# Nanobody mutations against a Pseudobutyrivibrio Hpt domain-containing protein

Target sequence: MNINKIELSKVDGISLMDGLQYCGSLKDFDKFLEAFYTDIEDNANTLEDAYQKANIELFTIKVHALKTSARMIGAKELSEEARLLEVSGKSANMPYIDANIDSFLSLYRSYSIKLASYMTEKQRLKAIKKPITEDELEDAYSALREVCSSMDYGAVEMILEELSTYQLPEVDQKQIADFKTHFHKLEWDEMERTLMV

Starting nanobody binder, numbered sequentially rather than by an antibody scheme: QVQLQESGGGLVQPGGSLRLSCAASGLTLRDLLMSWYRQAPGKERELVATTISNGDNIQYADSVKGRFTISRDNAKNTVSLQMNSLKPEDTAVYYCNLQPDDYGDEDNYWGQGTQVTVSS

Folding the sequences together gives this model.
Amino acid sequence: MNINKIELSKVDGISLMDGLQYCGSLKDFDKFLEAFYTDIEDNANTLEDAYQKANIELFTIKVHALKTSARMIGAKELSEEARLLEVSGKSANMPYIDANIDSFLSLYRSYSIKLASYMTEKQRLKAIKKPITEDELEDAYSALREVCSSMDYGAVEMILEELSTYQLPEVDQKQIADFKTHFHKLEWDEMERTLMV
Amino acid sequence: QVQLQESGGGLVQPGGSLRLSCAASGLTLRDLLMSWYRQAPGKERELVATTISNGDNIQYADSVKGRFTISRDNAKNTVSLQMNSLKPEDTAVYYCNLQPDDYGDEDNYWGQGTQVTVSS
């Protein structure tokens, strides 16, 4: 089951257009966004600890990384505030850091809440997918081989749609993805070769 | 064979309008993200407009909001960009792009581009 991308447009504080621009595709944007979300708590705690221990070198490294990752998800305010903290860390402008660190960490941690609905729904949709059985998988490969040899576009679409409702083994995920790439190009010979390996 | 054919570019005066079309053959528009990009000489390619769902959620670059409208016609297998109130800054080669709306490893599909020139 494909993730409904309309939920990304509802997330306050990110830009889907910027994410697509910087990441190059929805796939890469979503993968990056999940990594960003997963790391928020640990990164915020590391940044706070570095600040509290006056480890300004580590602090500056961490806000630099955060500036970049926030820009890639289109979190413009977060990225700009991280940039200003980075500049301040490099110049030892401690008054600026002292005045702004609490509000910055609050802003950064707010993304755990802002992204929670999307990430929860994504995980729910993954869990709904039923693992494919070996028999079901072999039946699907056999069906794809048959309809490829007859160049039946509609039948290929139908079989791929059904497969998308299952959780596939990682090897077969890759194989089906390669097949779909050739299918969208209508490269029938390449599609058949994908199924023979 | 997948082919994307852009049309509708040309020379237009500031304030004018153009309608770009991208006809797709060899594939269907189902399950694909449809976008328009542009690239001016010496600049990086810029995402101008995209549709990220069944046409209910359309996104635009800030520089074109209110002036450009992306649309699609699944029956004709085309995606279009209506460009109104054109400015000299809109001068660029415009590219149609189709890409997967899922996590597959499928390739992006690009057209060859159509020139839009806005000058007095």
């Amino acid at each position: 089951m494909n993730i409904n991308k309309i939920e990304l447009s509802k997330v306050d504080g990110i830009s889907l257009m910027d994410g697509l621009q910087y990441c190059g595709s929805l796939k890469d944007f979503d993968k990056f966004l999940e990594a960003f979300y997963t790391d928020i708590e640990d990164n915020a705690n590391t940044l706070e600890d570095a600040y509290q221990k006056a480890n300004i070198e580590l602090f500056t490294i961490k806000v630099h990384a955060l500036k970049t990752s926030a820009r890639m998800i289109g979190a413009k305010e977060l990225s700009e505030e991280a940039r200003l903290l980075e500049v301040s860390g490099k110049s030892a402008n401690m008054p600026y850091i002292d005045a702004n660190i609490d509000s910055f960490l609050s802003l950064y941690r707010s993304y755990s809440i802002k992204l929670a609905s999307y990430m929860t729904e994504k995980q729910r949709l993954k869990a709904i997918k039923k693992p494919i059985t070996e028999d079901e998988l072999e039946d699907a490969y056999s069906a794809l081989r048959e309809v490829c040899s007859s160049m039946d576009y509609g039948a290929v679409e139908m079989i791929l749609e059904e497969l998308s409702t299952y959780q596939l083994p990682e090897v077969d995920q890759k194989q089906i993805a390669d097949f779909k790439t050739h299918f969208h190009k209508l490269e029938w010979d390449e599609m058949e070769r994908t199924l023979m390996v | 064979q997948v082919q994307l054919q852009e049309s509708g570019g040309g020379l237009v005066q500031p304030g004018g309008s153009l309608r770009l079309s991208c006809a797709a053959s060899g594939l269907t528009l189902r399950d694909l993200l449809m976008s328009w990009y542009r690239q001016a000489p010496g600049k990086e390619r810029e995402l101008v407009a995209t549709t990220i769902s069944n046409g209910d959620n359309i996104q635009y670059a800030d520089s074109v909001k209110g002036r450009f409208t992306i649309s699609r016609d699944n029956a004709k297998n085309t995606v279009s960009l209506q460009m109104n109130s054109l400015k000299p800054e809109d001068t660029a080669v415009y590219y149609c792009n189709l890409q997967p709306d899922d996590y597959g490893d499928e390739d992006n599909y690009w057209g060859q581009g159509t020139q839009v020139t806005v000058s007095s």

All structures and effects here come from computer predictions, not from measurements.

## The binder's CDR3 and CDR1 loops

The starting design, our first reference, has no reliable placement on the target, so its CDR3 residues Q99 and Y103 have no known partners. Does Q99K with Y103M improve or worsen binding?

Prediction: It worsens it. The mutant cannot be placed reliably either, so no contact explains the decline. Both mutations are dropped.

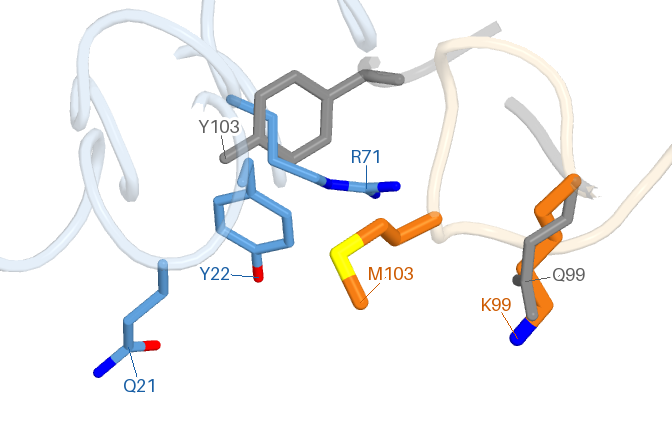
Q99K and Y103M near target Q21, Y22 and R71, with the old binder overlaid on the new pose, old side chains in gray, new ones in orange and target residues in blue. Only one of the repeated predictions is pictured each time, with dashes for its possible hydrogen bonds; the text goes by what most predictions agree on, which may be fewer bonds.

Binder G26 and T28 in CDR1 and D107 in CDR3 also lack known partners. Is binding increased, decreased or unchanged by G26E, T28A and D107N together?

Prediction: Essentially unchanged. A negative charge moves from one loop to another, but the placement stays uncertain. The reference is kept.

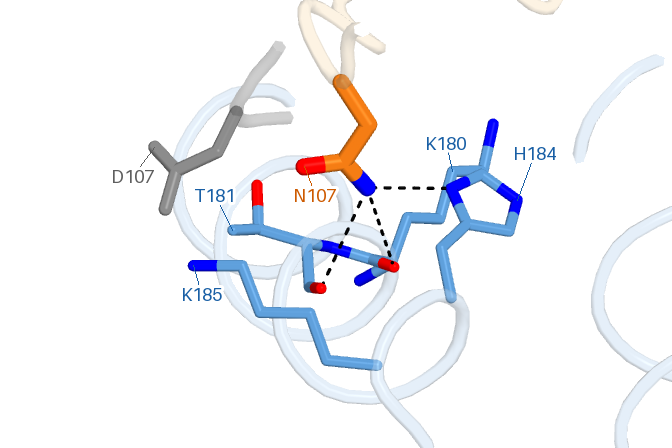
D107N with target K180, T181, H184 and K185.

Neither binder D105 nor D107 has a contact that can be trusted. Is the mutant carrying D105R and D107T a stronger binder?

Prediction: No, it is weaker. CDR3 loses acidic groups and gains a basic one, but without a dependable model of the complex the cause is unclear. Neither mutation is retained.

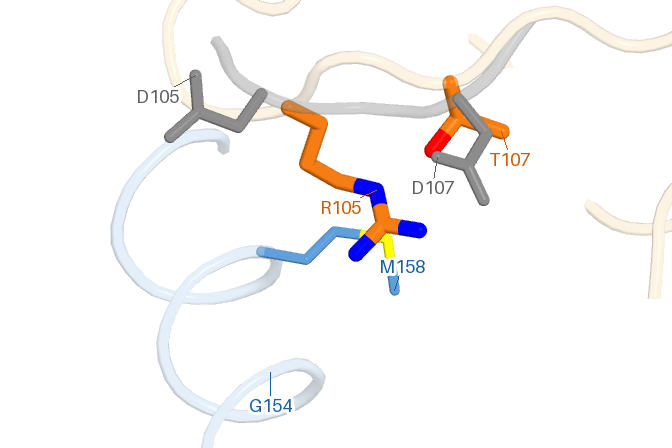
D105R and D107T near target G154 and M158, with the old binder overlaid.

## CDR2 and CDR3 at the target surface

Binder I52 in CDR2, like D105, has no established partner. Is there any binding benefit from I52P with D105Y?

Prediction: Yes, a large one, and this mutant becomes the reference. The binder now settles on a defined site, with Y105 lying against target L26, K27 and D30 and P52 just grazing target S9. A tyrosine ring can cover leucine and the hydrocarbon stem of lysine, whereas aspartate could be repelled by target D30. Proline may also stiffen CDR2, and the two contributions cannot be separated.

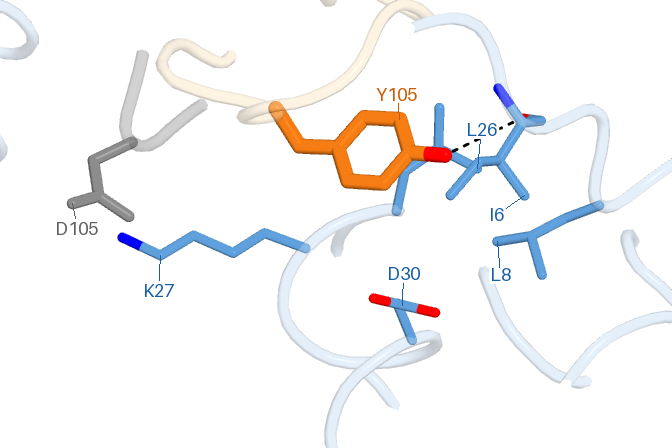
D105Y among target I6, L8, L26, K27 and D30, with the old binder overlaid.

Binder N54 in CDR2 hydrogen-bonds to target E7, and binder Y103 rests against target N4. Does N54L with Y103E loosen the binder's hold?

Prediction: Yes, greatly, and the reference stays. The mutant no longer docks convincingly. Leucine cannot make the side-chain hydrogen bond, and glutamate adds charge to an already acidic CDR3; either could be responsible.

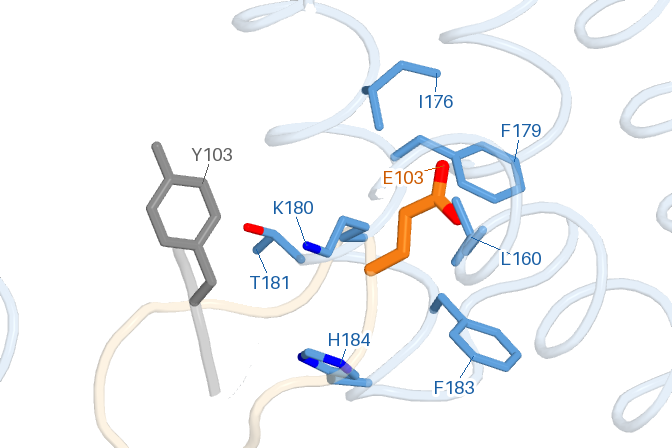
Y103E overlaid on the earlier pose, with target residues including F179, K180, F183 and H184.

Y103F alone removes the hydroxyl from the binder ring that meets target N4. True or false: it favors binding relative to the reference.

Prediction: False; binding is about the same, and the mutation is not adopted. F103 finds no lasting partner. Binder N54 trades its bond to target E7 for contact with target I6, while binder T50 moves against target L20. The hydroxyl seems dispensable.

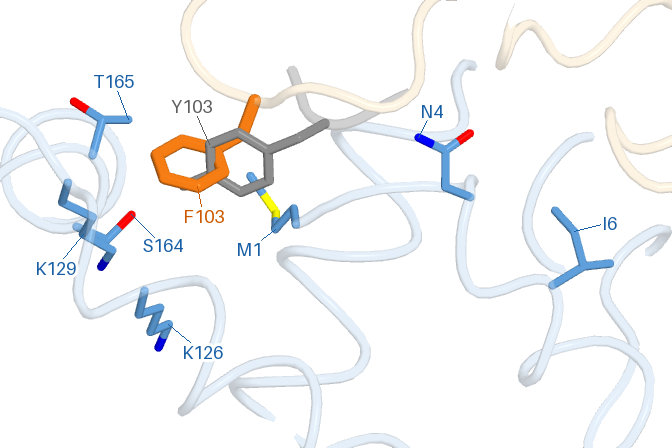
Y103F with target residues including M1, N4, I6, K126 and K129.

Binder T50 in CDR2 sits at the very edge of target L16, M17 and L20. Does T50D improve or worsen binding?

Prediction: It worsens it sharply, and is discarded. The binder loses its defined placement. These target residues form a hydrophobic patch, where a carboxylate would probably shed water without finding a compensating partner.

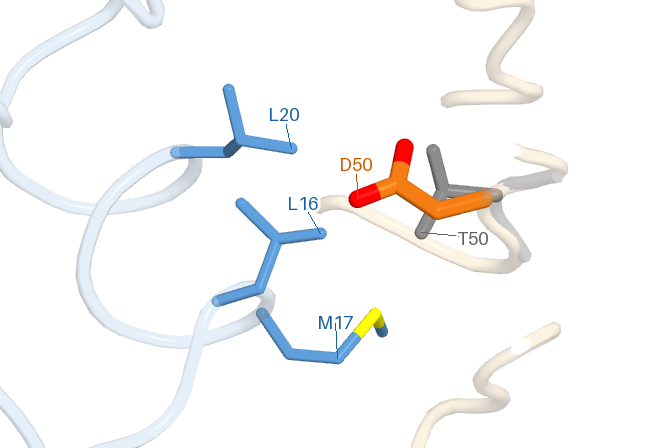
T50D overlaid on the earlier pose, beside target L16, M17 and L20.

In CDR3, binder P100 brushes target L26 and binder Y103 leans on target N4. How would you classify binding with P100K and Y103L: increased, decreased or unchanged?

Prediction: Roughly unchanged, so the reference stands. The binder repositions, with L103 against target I3, K122 and K126 and K100 making no consistent contact. Hydrogen bonds from binder N54 to target E7 and from binder N108 to the target G24 backbone disappear, perhaps offsetting the new packing.

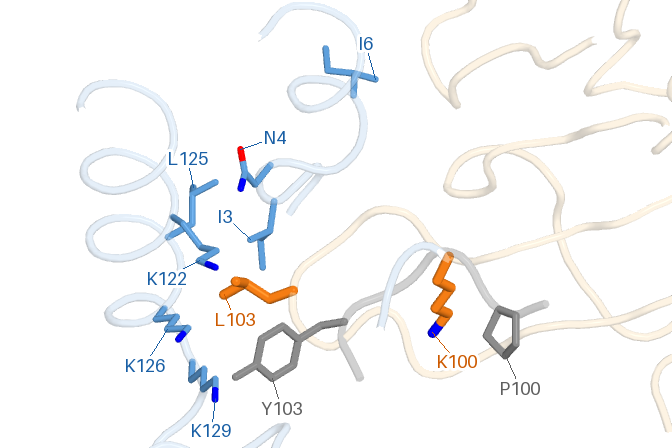
P100K and Y103L with target residues including I3, N4, K122 and K126.

## Binder residues around target L26

P100S replaces only the binder proline that skims target L26. Is this mutant a stronger binder?

Prediction: Yes, stronger, and it becomes the reference. Serine touches target L26 just as lightly, and binder N108 loses its bond to the target G24 backbone, so the contacts do not explain the gain. A small residue without proline's ring may let CDR3 settle more comfortably.

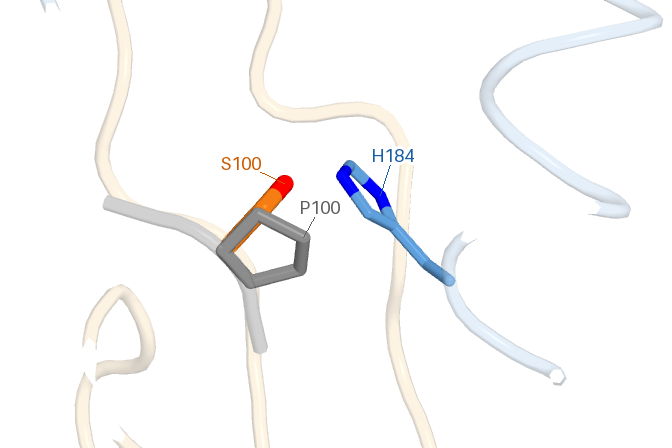
P100S shown with target H184.

Binder L33 in CDR1 nestles against target L26. Does shortening it with L33V bring any binding benefit?

Prediction: None; it is a severe liability and is left behind. Valine still reaches target L26, and binder E106 gains a salt bridge with target K27. However, binder Q99 comes away from target L26, and binder Y105 loses a hydrogen bond to target Y118. The shorter, beta-branched side chain may support CDR3 poorly.

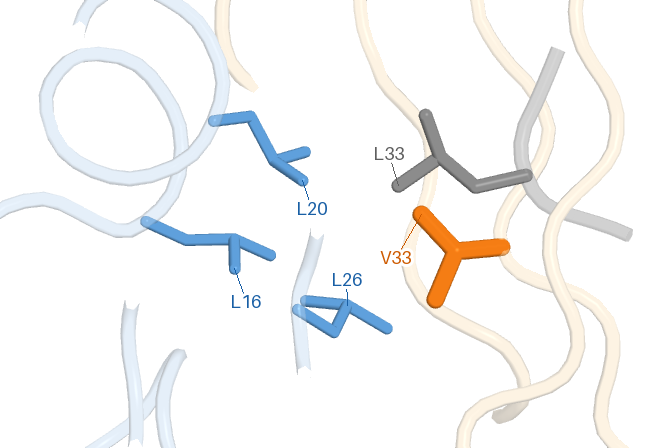
L33V with target L16, L20 and L26.

## CDR3 and the target's N-terminal loop

Binder Q99 contacts target S25 and L26, hydrogen-bonding to the latter's backbone. Binder D101 holds target K5 by a salt bridge and a backbone hydrogen bond, and binder Y103 now meets target K122. Do Q99E, D101L and Y103F together reduce the hold?

Prediction: Yes, the hold is reduced, and the reference is kept. In a rearranged complex, E99 adds a bond to the target K27 backbone, L101 lies against target I3, L26, K27 and D30, and F103 reaches target I3, K122, K126 and K129. Binder Y105 leaves the patch that L101 now occupies. That displacement may matter, but no single mutation can be blamed.

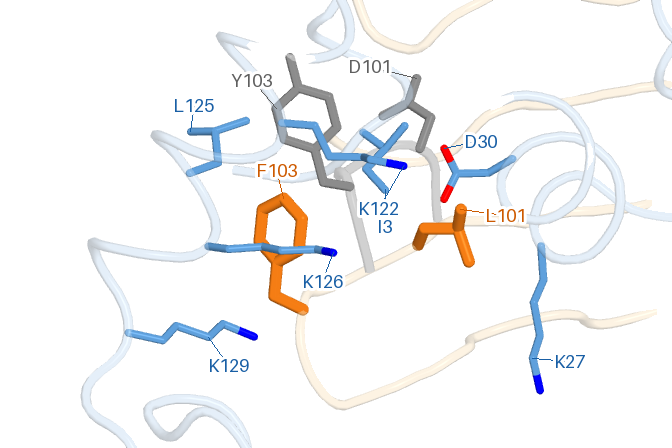
D101L and Y103F with target residues including I3, K27, D30 and K122, with the old binder overlaid.

Binder D101 pairs with target K5, while binder E106 only just reaches target K27. True or false: D101L with E106D favors binding.

Prediction: False; it makes little difference and is not carried forward. The binder moves, L101 again covers target I3, L26, K27 and D30, and D106 rests against target K27. Added packing plausibly balances the lost salt bridge.

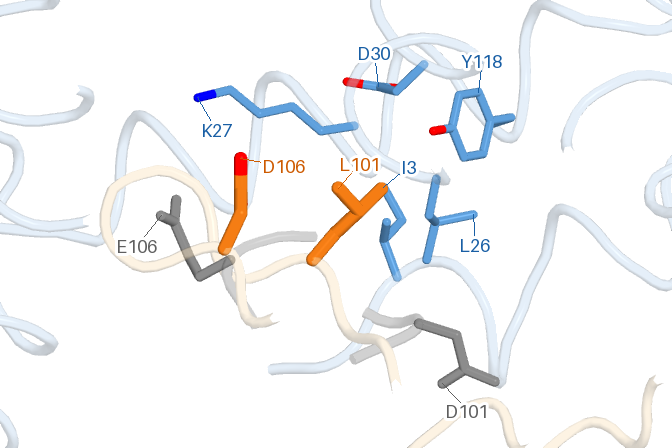
D101L and E106D with target I3, L26, K27, D30 and Y118, with the old binder overlaid.

With S100 in place, the binder's Y103 ring sits against target K122. In this setting, does Y103F improve or worsen binding?

Prediction: Neither; it looks neutral, and tyrosine stays. F103 swings over to target L26, K27 and D30 as the binder adjusts. Binder E106 gains a salt bridge with target K27, but binder L33 and Q99 leave target L26, apparently an even exchange.

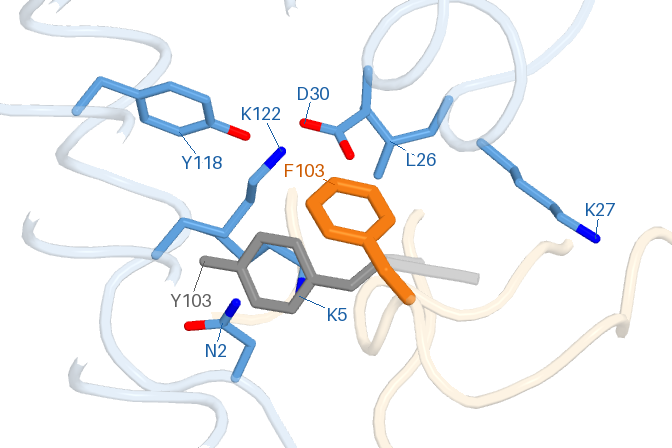
Y103F with target residues including L26, K27, D30 and K122.

Binder D101 is paired with target K5, binder Y103 touches target K122, and binder D107 hydrogen-bonds to target H184. Is binding increased, decreased or unchanged by D101E, Y103R and D107N?

Prediction: Increased, and this mutant is the new reference. In an altered arrangement, E101 keeps the salt bridge to target K5, touches target L26 and pairs backbones with target I6. R103 forms a salt bridge with target D30, hydrogen-bonds to target Y118 and lies along target N4, I6 and K122, despite that lysine's like charge. Its backbone also bonds to target N4 and K27. N107 has no persistent partner. Long charged side chains seem suited to packing and charge pairing at once, though this mutant cannot apportion the credit.

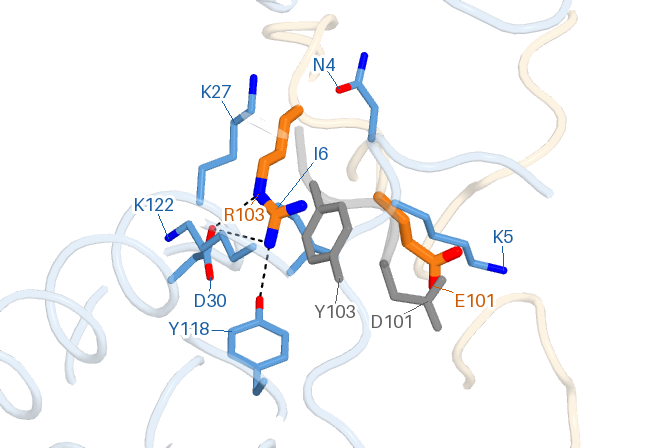
D101E and Y103R with target N4, K5, I6, K27, D30, Y118 and K122.

Binder E101 engages target K5, I6 and L26. Does E101L make a stronger binder?

Prediction: No, a weaker one, so glutamate stays. L101 returns to target I3, L26, K27 and D30, the binder is displaced, and its S53 loses a hydrogen bond to target K5. Leucine roughly matched aspartate when paired with E106D, but its packing apparently cannot replace glutamate's combination of charge and reach.

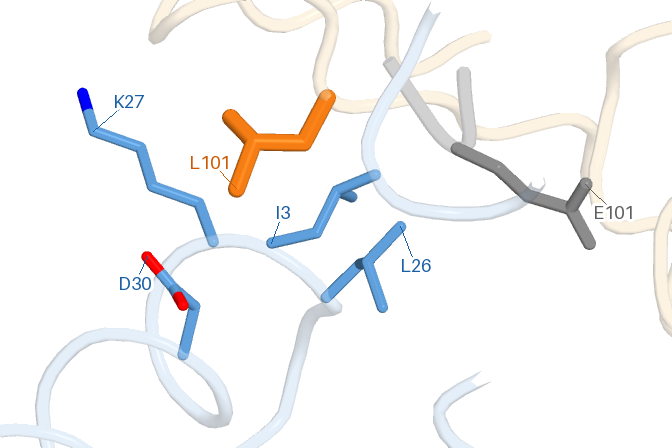
E101L with target I3, L26, K27 and D30, with the old binder overlaid.

Binder N54 lightly touches target K5 and E7, binder E101 bridges to target K5, and binder D102 hydrogen-bonds to target N2. Is there any benefit from N54G, E101D and D102N?

Prediction: None; the combination weakens binding and is dropped. G54 and N102 have no stable contacts, and the binder slides so that its D101 and D56 approach the like-charged target E7. Repulsion and lost polar bonds probably both contribute, though the mutations' separate effects are unknown.

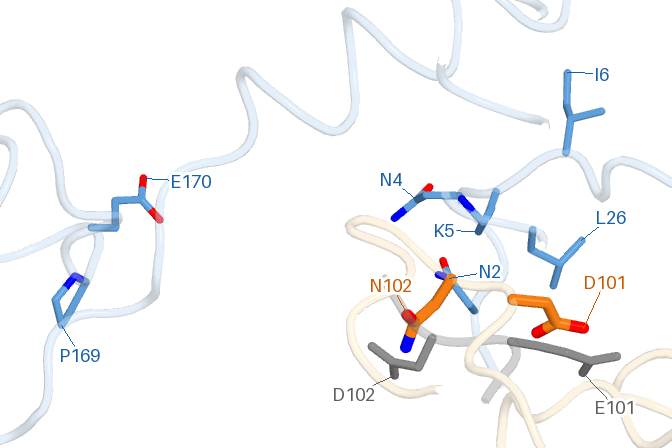
E101D and D102N with target residues including N2, N4, K5, I6 and L26.

Binder R103 links target N4, I6, K27, D30, Y118 and K122. Does R103N reduce how well the binder holds on?

Prediction: Yes, drastically, and arginine is kept. The binder reorients, leaving N103 in only faint contact with target M1, K126 and K129. Short, uncharged asparagine can supply neither the salt bridge to target D30 nor the broad packing of a larger side chain, which likely explains the loss.

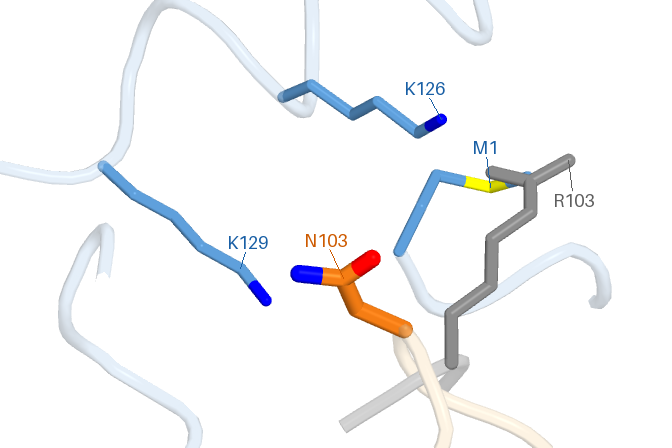
R103N near target M1, K126 and K129, with the old binder overlaid.

## The whole interface

The best design carries I52P, P100S, D101E, Y103R, D105Y and D107N. It has a confidently modelled interface and is predicted to bind far better than the starting design.

Its sequence: QVQLQESGGGLVQPGGSLRLSCAASGLTLRDLLMSWYRQAPGKERELVATTPSNGDNIQYADSVKGRFTISRDNAKNTVSLQMNSLKPEDTAVYYCNLQSEDRGYENNYWGQGTQVTVSS

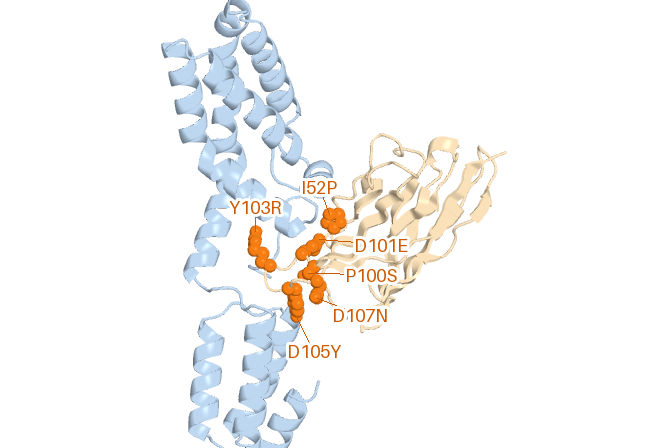
The final complex, with the target in pale blue, the binder in pale orange and side chains that differ from the start as orange spheres.

The predictions favor a binder that meets the target's charges with long, complementary side chains: glutamate at 101 for target K5 and arginine at 103 for target D30 and Y118. Binder D31 and E106 add salt bridges to target K5 and K27, while binder S53, N57 and D102 hydrogen-bond to the target's N-terminal loop. Tyrosine at 105, beside target K27, and proline at 52 are favored as a pair, and serine is preferred to proline at 100.

The target's hydrophobic L16, M17 and L20 are best met by uncharged residues, here binder L33, L47, T50 and Q59. The predictions argue most strongly against aspartate at 50, valine at 33 and asparagine at 103, and also against exchanging glutamate for leucine at 101.